The target is Luminal-binding protein 3-like, from Viridiplantae.

Target sequence: MVKEAEMFAEEDKKIKESINAKNRFENYVYNMKSTINDKDKLADKIESDDKEMMESALKEAMEWLDDNQKAEKEDFDEKLKELEQVCNPIIKKVYDKSGGARSPSESDDDDDNIHEL

Starting nanobody, numbered sequentially along the chain: QVQLVESGGGSVQAGGSLRLSCAASGKILLISTMGWFRQAPGKEREGVAALKLIRGTTYYADSVKGRFTVSLDNAKNTVYLQMNSLKPEDTALYYCAAMRPFRDGWEDPSPYAYWGQGTQVTVSA

Backbone model:
Amino acid sequence: MVKEAEMFAEEDKKIKESINAKNRFENYVYNMKSTINDKDKLADKIESDDKEMMESALKEAMEWLDDNQKAEKEDFDEKLKELEQVCNPIIKKVYDKSGGARSPSESDDDDDNIHEL
Amino acid sequence: QVQLVESGGGSVQAGGSLRLSCAASGKILLISTMGWFRQAPGKEREGVAALKLIRGTTYYADSVKGRFTVSLDNAKNTVYLQMNSLKPEDTALYYCAAMRPFRDGWEDPSPYAYWGQGTQVTVSA
Repeated sequence: MVKEAEMFAEEDKKIKESINAKNRFENYVYNMKSTINDKDKLADKIESDDKEMMESALKEAMEWLDDNQKAEKEDFDEKLKELEQVCNPIIKKVYDKSGGARSPSESDDDDDNIHEL
Repeated sequence: QVQLVESGGGSVQAGGSLRLSCAASGKILLISTMGWFRQAPGKEREGVAALKLIRGTTYYADSVKGRFTVSLDNAKNTVYLQMNSLKPEDTALYYCAAMRPFRDGWEDPSPYAYWGQGTQVTVSA
């Protein structure tokens, strides 16, 4: 009785964790696609080779997701980290070169207050 | 894009040990799995061992389990294959290979996009 209830609760927990990890993965993919395709964000600021690499990784991530809707949490987390390792350094490079559209004070502004970071 | 350079091959008597190295350079953040393959004369290339870079999961062919160990030195971007208790049937050309993210099949050569030149391992009886 108690052992069986613990098994069902553990199974439910695994399913919830997998769904949450899937959502984090999807959110990253869609947010990154928006960022690199929006001219008001970074679309015109990414070097062409870097953009091709990000687009290829994002396309492959979506294809993987379509084939792996029921993957485990650990699979989604691993794939997200792999994708972040491709995309995050490129995004950082763009912000470093442009001084961050919102940098601090020299500017000035997203900010509205604070920024020495 | 990604370049792989193997080293450490050579000749050894049965029961001996060798350590192969595979140094990765270039756009190394494009790779998710590094694998070791071997090809003996007259045979197809076969998977020997592999390591997933993020999770650290290792895989081994049954014929080498307990004798070979794959490991990673992140600081040097280098994967090692420690080969112990070598047998004549381990004689082969050994290749390092790397797989892009979102691929599966650690033992199959086809998903591996990047390959080294190979390093010869010869084990005498």

All structures and effects described here are computed, and none has been measured experimentally.

## Variant 1: p.Lys52Asn

In the binder's CDR2, Lys52 forms a salt bridge with target Glu78 but lies near the like-charged target Lys79. With p.Lys52Asn in place, the binder is predicted to bind about as well as its parent, the starting design, which is retained.

Asn52 makes no stable contact. CDR1 gains contacts with target Asp49, Glu52 and Met53 and loses those with Glu82, Gln85 and Val86. Removing an attraction and a repulsion together may roughly balance out.

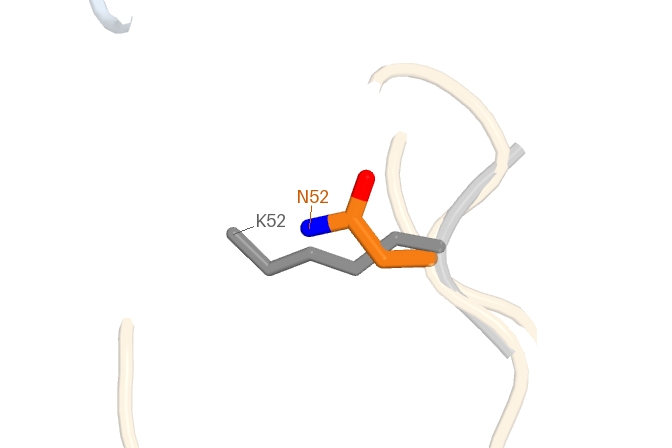
The p.Lys52Asn site, with the parent laid onto the new pose and no target residue near enough to draw; close-ups show old side chains in gray, new ones in orange and target residues in blue. In every panel, a dashed line is a polar contact in that particular model; only those that persist from model to model count as bonds in the text.

## Variant 2: p.Phe102Tyr

Phe102 in CDR3 packs against target Phe25, Glu60, Ala61, Trp64, Lys79 and Leu83. Once p.Phe102Tyr is introduced, the modelled interaction weakens sharply.

No reliable pose emerges. The largely hydrophobic pocket probably lacks room or a hydrogen-bonding partner for the added hydroxyl.

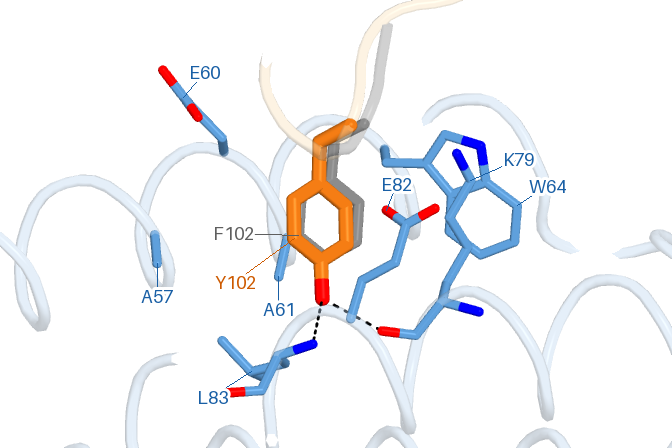
p.Phe102Tyr amid target residues including Ala61, Trp64 and Leu83.

## Variant 3: p.Lys52His

Histidine replaces the binder lysine that pairs with target Glu78. Predicted affinity following p.Lys52His falls far below the parent's.

The binder cannot be placed with confidence. Since asparagine is tolerated, the lost charge is an unlikely explanation on its own; the rigid ring may fit poorly.

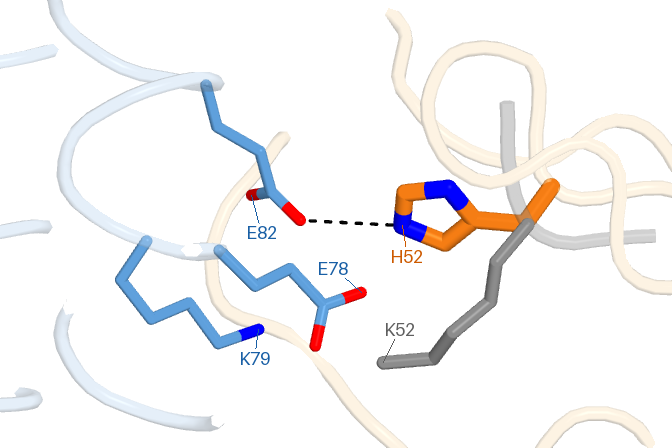
p.Lys52His with target Glu78, Lys79 and Glu82.

## Variant 4: p.Arg103Asn

Arg103 in CDR3 forms a salt bridge with target Glu60. Introducing p.Arg103Asn is expected to lower binding.

Asn103 only grazes target Lys79. Binder Asp104 gains a salt bridge with that lysine, while binder Leu29 and Leu30 lose contact with target Gln85 and Val86, respectively. The new ion pair apparently cannot offset these losses and the missing bridge to Glu60.

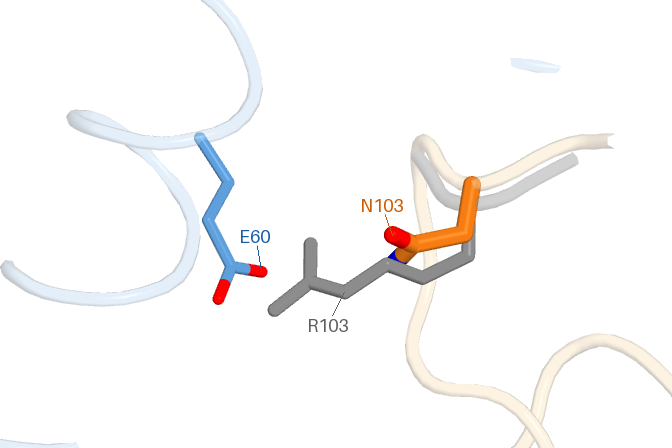
p.Arg103Asn with target Glu60.

## Variant 5: p.Arg100Asp

Arg100 in CDR3 hydrogen-bonds to target Ser56 and forms a salt bridge with Glu60. The computed consequence of p.Arg100Asp is greatly weakened binding.

The complex has no dependable model. Reversing the charge places a carboxylate near Glu60, probably turning attraction into repulsion.

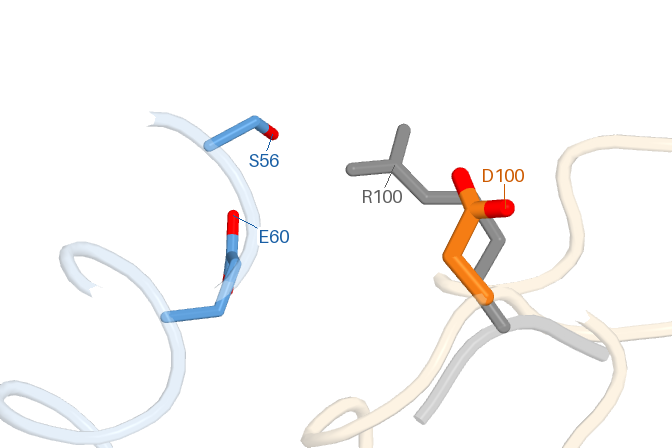
p.Arg100Asp with target Ser56 and Glu60.

## Variant 6: p.Ile54Leu

Ile54 in CDR2 rests against target Glu78 and Lys81. The predicted effect of p.Ile54Leu on binding is strongly negative.

No convincing binding mode is found. The two residues match in size, so branching next to the backbone may matter for packing or loop shape, although the contacts cannot establish this.

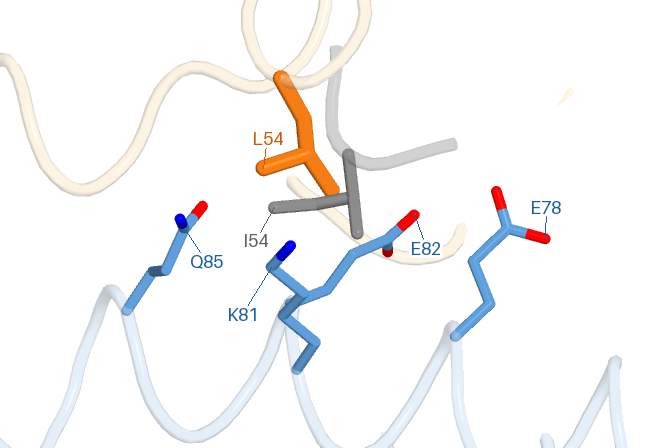
p.Ile54Leu with target Glu78, Lys81, Glu82 and Gln85.

## Variant 7: p.Leu29Asn

Leu29 in CDR1 packs against target Gln85. With p.Leu29Asn in place, the binder is predicted to bind better, and this variant becomes the parent.

Asn29 hydrogen-bonds to the backbone of Gln85. An amide can donate a hydrogen bond where leucine cannot, and this directional contact likely suits the site better than hydrophobic packing.

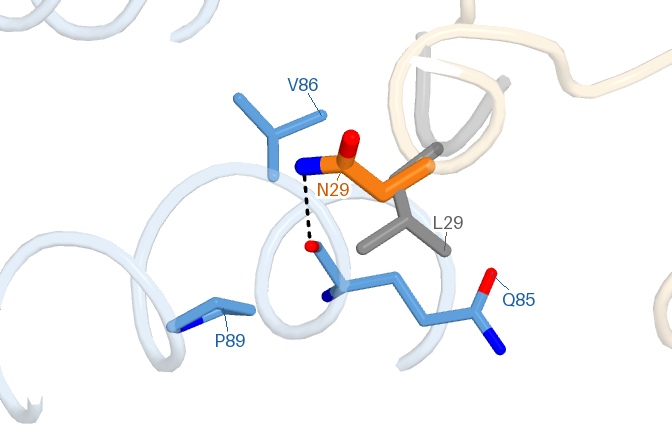
p.Leu29Asn with target Gln85, Val86 and Pro89.

## Variant 8: p.Phe102Trp

Tryptophan replaces the binder phenylalanine seated among target Phe25, Ala61, Trp64 and Leu83. Once p.Phe102Trp is introduced, the computed interaction becomes much weaker.

As with tyrosine, the pose is unresolved. Both replacements are larger and add a polar group, suggesting a pocket closely fitted to a plain phenyl ring.

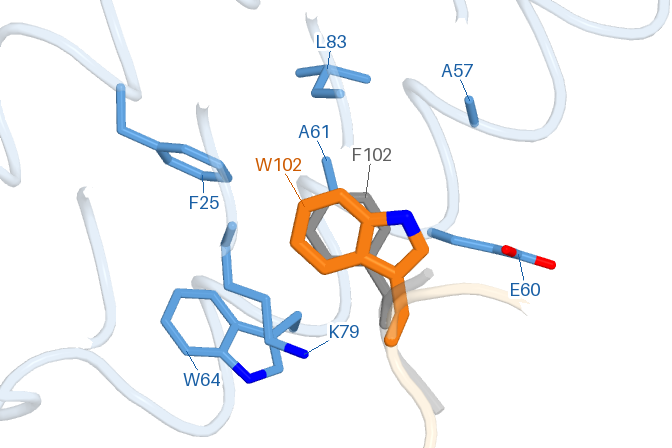
p.Phe102Trp amid target residues including Phe25, Trp64 and Leu83.

## Variant 9: p.Arg100Leu

In the current parent, binder Arg100 forms a salt bridge with target Glu60. Predicted affinity following p.Arg100Leu is roughly maintained, and the mutation is not carried forward.

Leu100 has no persistent target contact, while binder Lys27 gains a salt bridge with target Asp50. The arginine thus seems dispensable, and the earlier aspartate result more likely reflects added negative charge than a lost bridge.

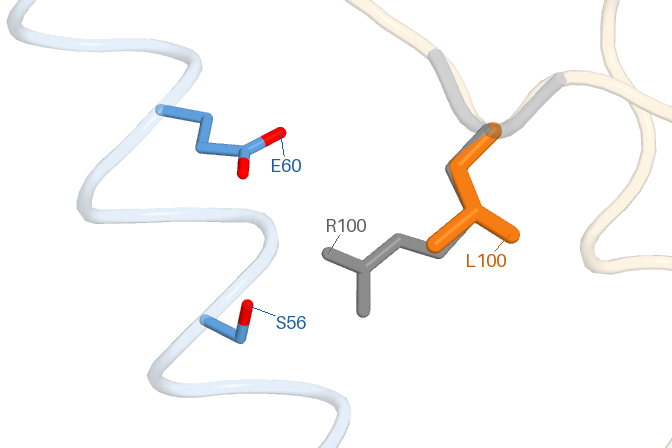
p.Arg100Leu with target Ser56 and Glu60.

## Variant 10: p.Arg55Phe

Arg55 in CDR2 hydrogen-bonds to the backbone of target Glu74, packs against Glu74 and Glu78, and forms salt bridges with Asp75 and Glu78. Introducing p.Arg55Phe is predicted to reduce binding.

Phe55 lies against target Glu78 and Lys81, and binder Ile54 gains contact with Glu82. Aromatic packing appears a poor substitute for polar bonds on this acidic patch.

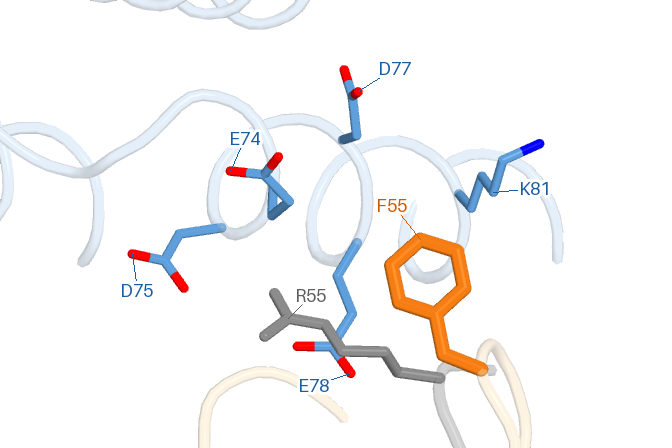
p.Arg55Phe with target Glu74, Asp75, Asp77, Glu78 and Lys81.

## Variant 11: p.Arg55Lys

Lysine keeps the positive charge with which binder Arg55 engages target Asp75 and Glu78. The modelled consequence of p.Arg55Lys is weaker binding.

Lys55 merely packs against Glu78, and binder Ile54 trades contact with target Glu78 for Glu82. Charge alone seems insufficient: arginine's longer reach and broad guanidinium group probably let it bond to several partners at once.

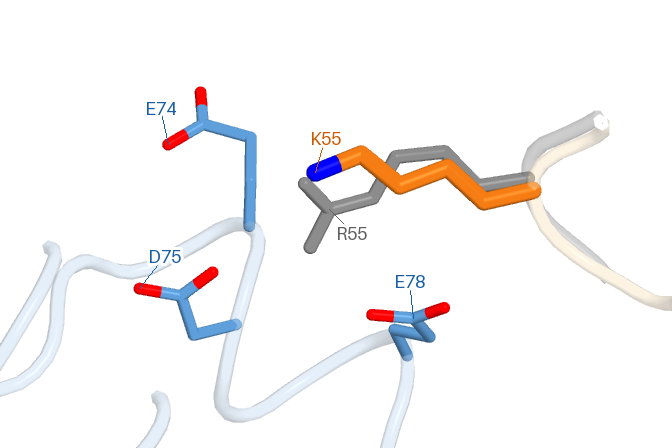
p.Arg55Lys with target Glu74, Asp75 and Glu78.

## Variant 12: p.Arg55Ile

Here a branched hydrophobic residue replaces the binder arginine spanning target Glu74, Asp75 and Glu78. The expected effect of p.Arg55Ile on binding is negative.

Ile55 touches only Glu78, and binder Ile54 again shifts to Glu82. In CDR1, Asn29 now packs against target Gln85 and moves its hydrogen bond to the Val86 backbone, while Leu30 loses contact with Val86. The missing polar network is the likeliest cause, perhaps compounded by these shifts.

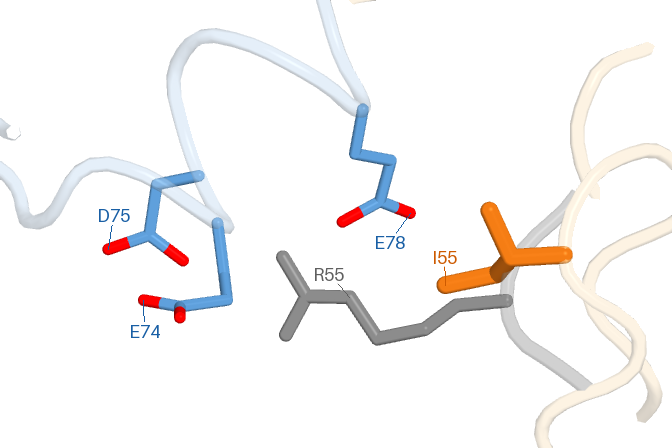
p.Arg55Ile with target Glu74, Asp75 and Glu78.

## Variant 13: p.Pro101Tyr

Pro101 in CDR3 packs against target Glu82. With p.Pro101Tyr in place, the binder is predicted to bind far worse.

Its position on the target becomes uncertain. Proline may hold the loop so that the adjacent Phe102 enters its pocket, or tyrosine may simply be too bulky.

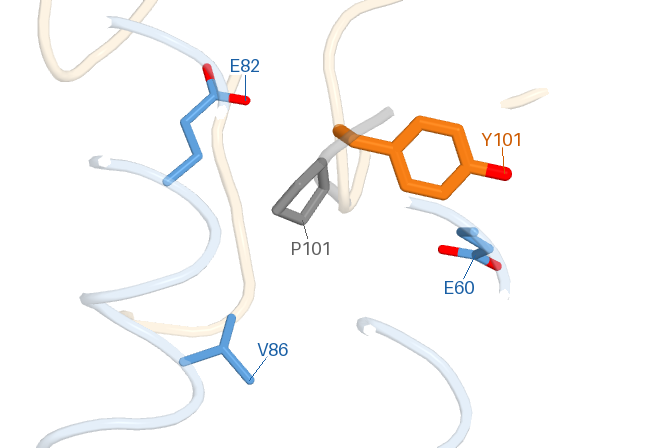
p.Pro101Tyr laid onto the parent's pose, with target Glu60, Glu82 and Val86.

## Variant 14: p.Ser32Ala

Ser32 in CDR1 also packs against target Glu82. Once p.Ser32Ala is introduced, the modelled interaction strengthens, and this variant, which retains Asn29, becomes the parent.

Ala32 keeps the same contact, so the contacts do not explain the gain. Possibly alanine avoids the cost of burying a hydroxyl that forms no hydrogen bond with the target.

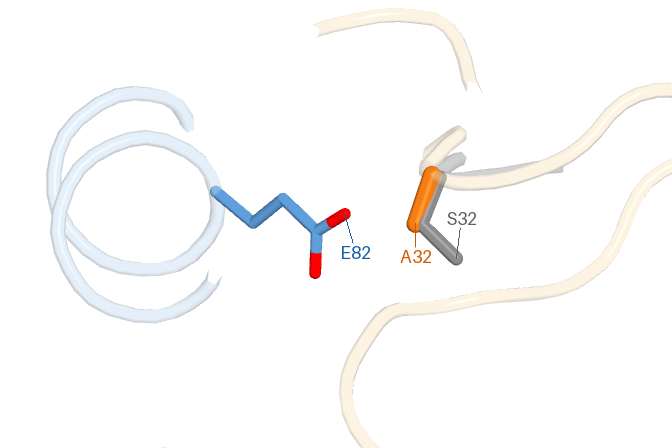
p.Ser32Ala with target Glu82.

## Variant 15: p.Arg55Ser

Binder Arg55 still bonds to the target's Glu74 backbone and its Asp75 and Glu78 side chains. Predicted affinity following p.Arg55Ser decreases relative to the new parent.

Ser55 hydrogen-bonds to Glu78 but, being short and neutral, seems unable to reproduce arginine's wider network.

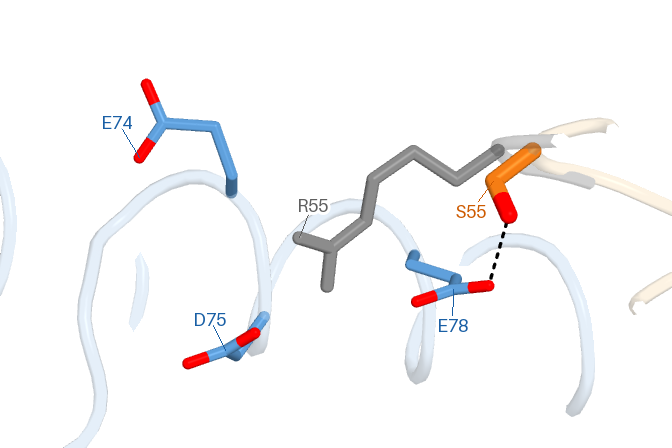
p.Arg55Ser with target Glu74, Asp75 and Glu78.

## Variant 16: p.Asp108Leu

Asp108 in CDR3 has no lasting contact with the target. Introducing p.Asp108Leu is expected to leave binding essentially intact, and the parent is kept.

Leu108 likewise stays clear of the target, which probably explains why so different a side chain matters so little.

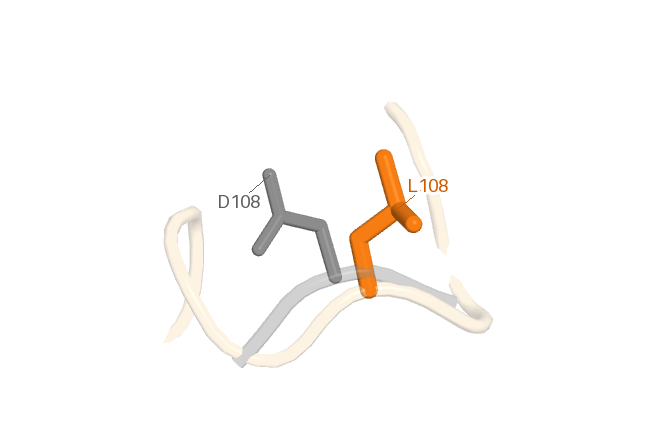
The p.Asp108Leu site, with no target residue near enough to draw.

## The final design and the target's preferences

The best design is variant 14, carrying p.Leu29Asn + p.Ser32Ala. It is predicted to bind far better than the starting nanobody, with moderate confidence in the modelled interface.

Final sequence: QVQLVESGGGSVQAGGSLRLSCAASGKINLIATMGWFRQAPGKEREGVAALKLIRGTTYYADSVKGRFTVSLDNAKNTVYLQMNSLKPEDTALYYCAAMRPFRDGWEDPSPYAYWGQGTQVTVSA

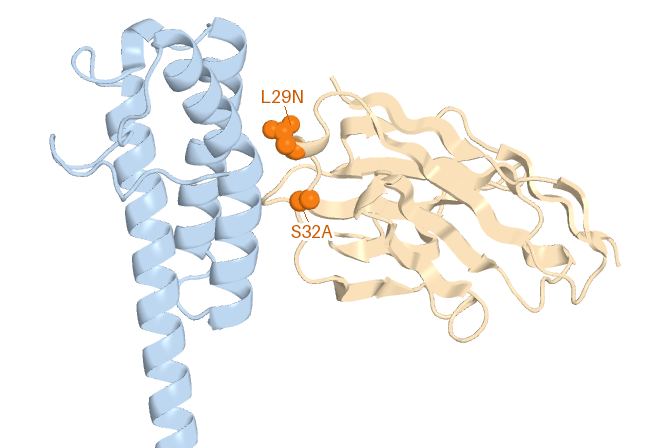
The final complex, with the target in pale blue, the binder in pale orange and side chains that differ from the start as orange spheres.

On this helical, largely acidic surface, the predictions favor a hydrophobic anchor flanked by positive charges. Binder Phe102 fills the pocket lined by target Phe25, Ala61, Trp64 and Leu83, supported by Pro101 against Glu82 and Arg103 paired with Glu60. In CDR2, they favor isoleucine at 54 against target Glu78 and Lys81, and arginine at 55 across Glu74, Asp75 and Glu78. In CDR1, they favor asparagine at 29, bonding to the target's Gln85 backbone, and a small nonpolar alanine at 32 against Glu82.

Binder positions 52, 100 and 108 each tolerate an uncharged replacement without predicted gain. The models argue against larger aromatics at 102, tyrosine at 101, histidine at 52, negative charge at 100 and asparagine at 103. Even the conservative exchanges of Ile54 for leucine and Arg55 for lysine are disfavored, suggesting that this target selects for side-chain shape as well as charge and hydrophobicity.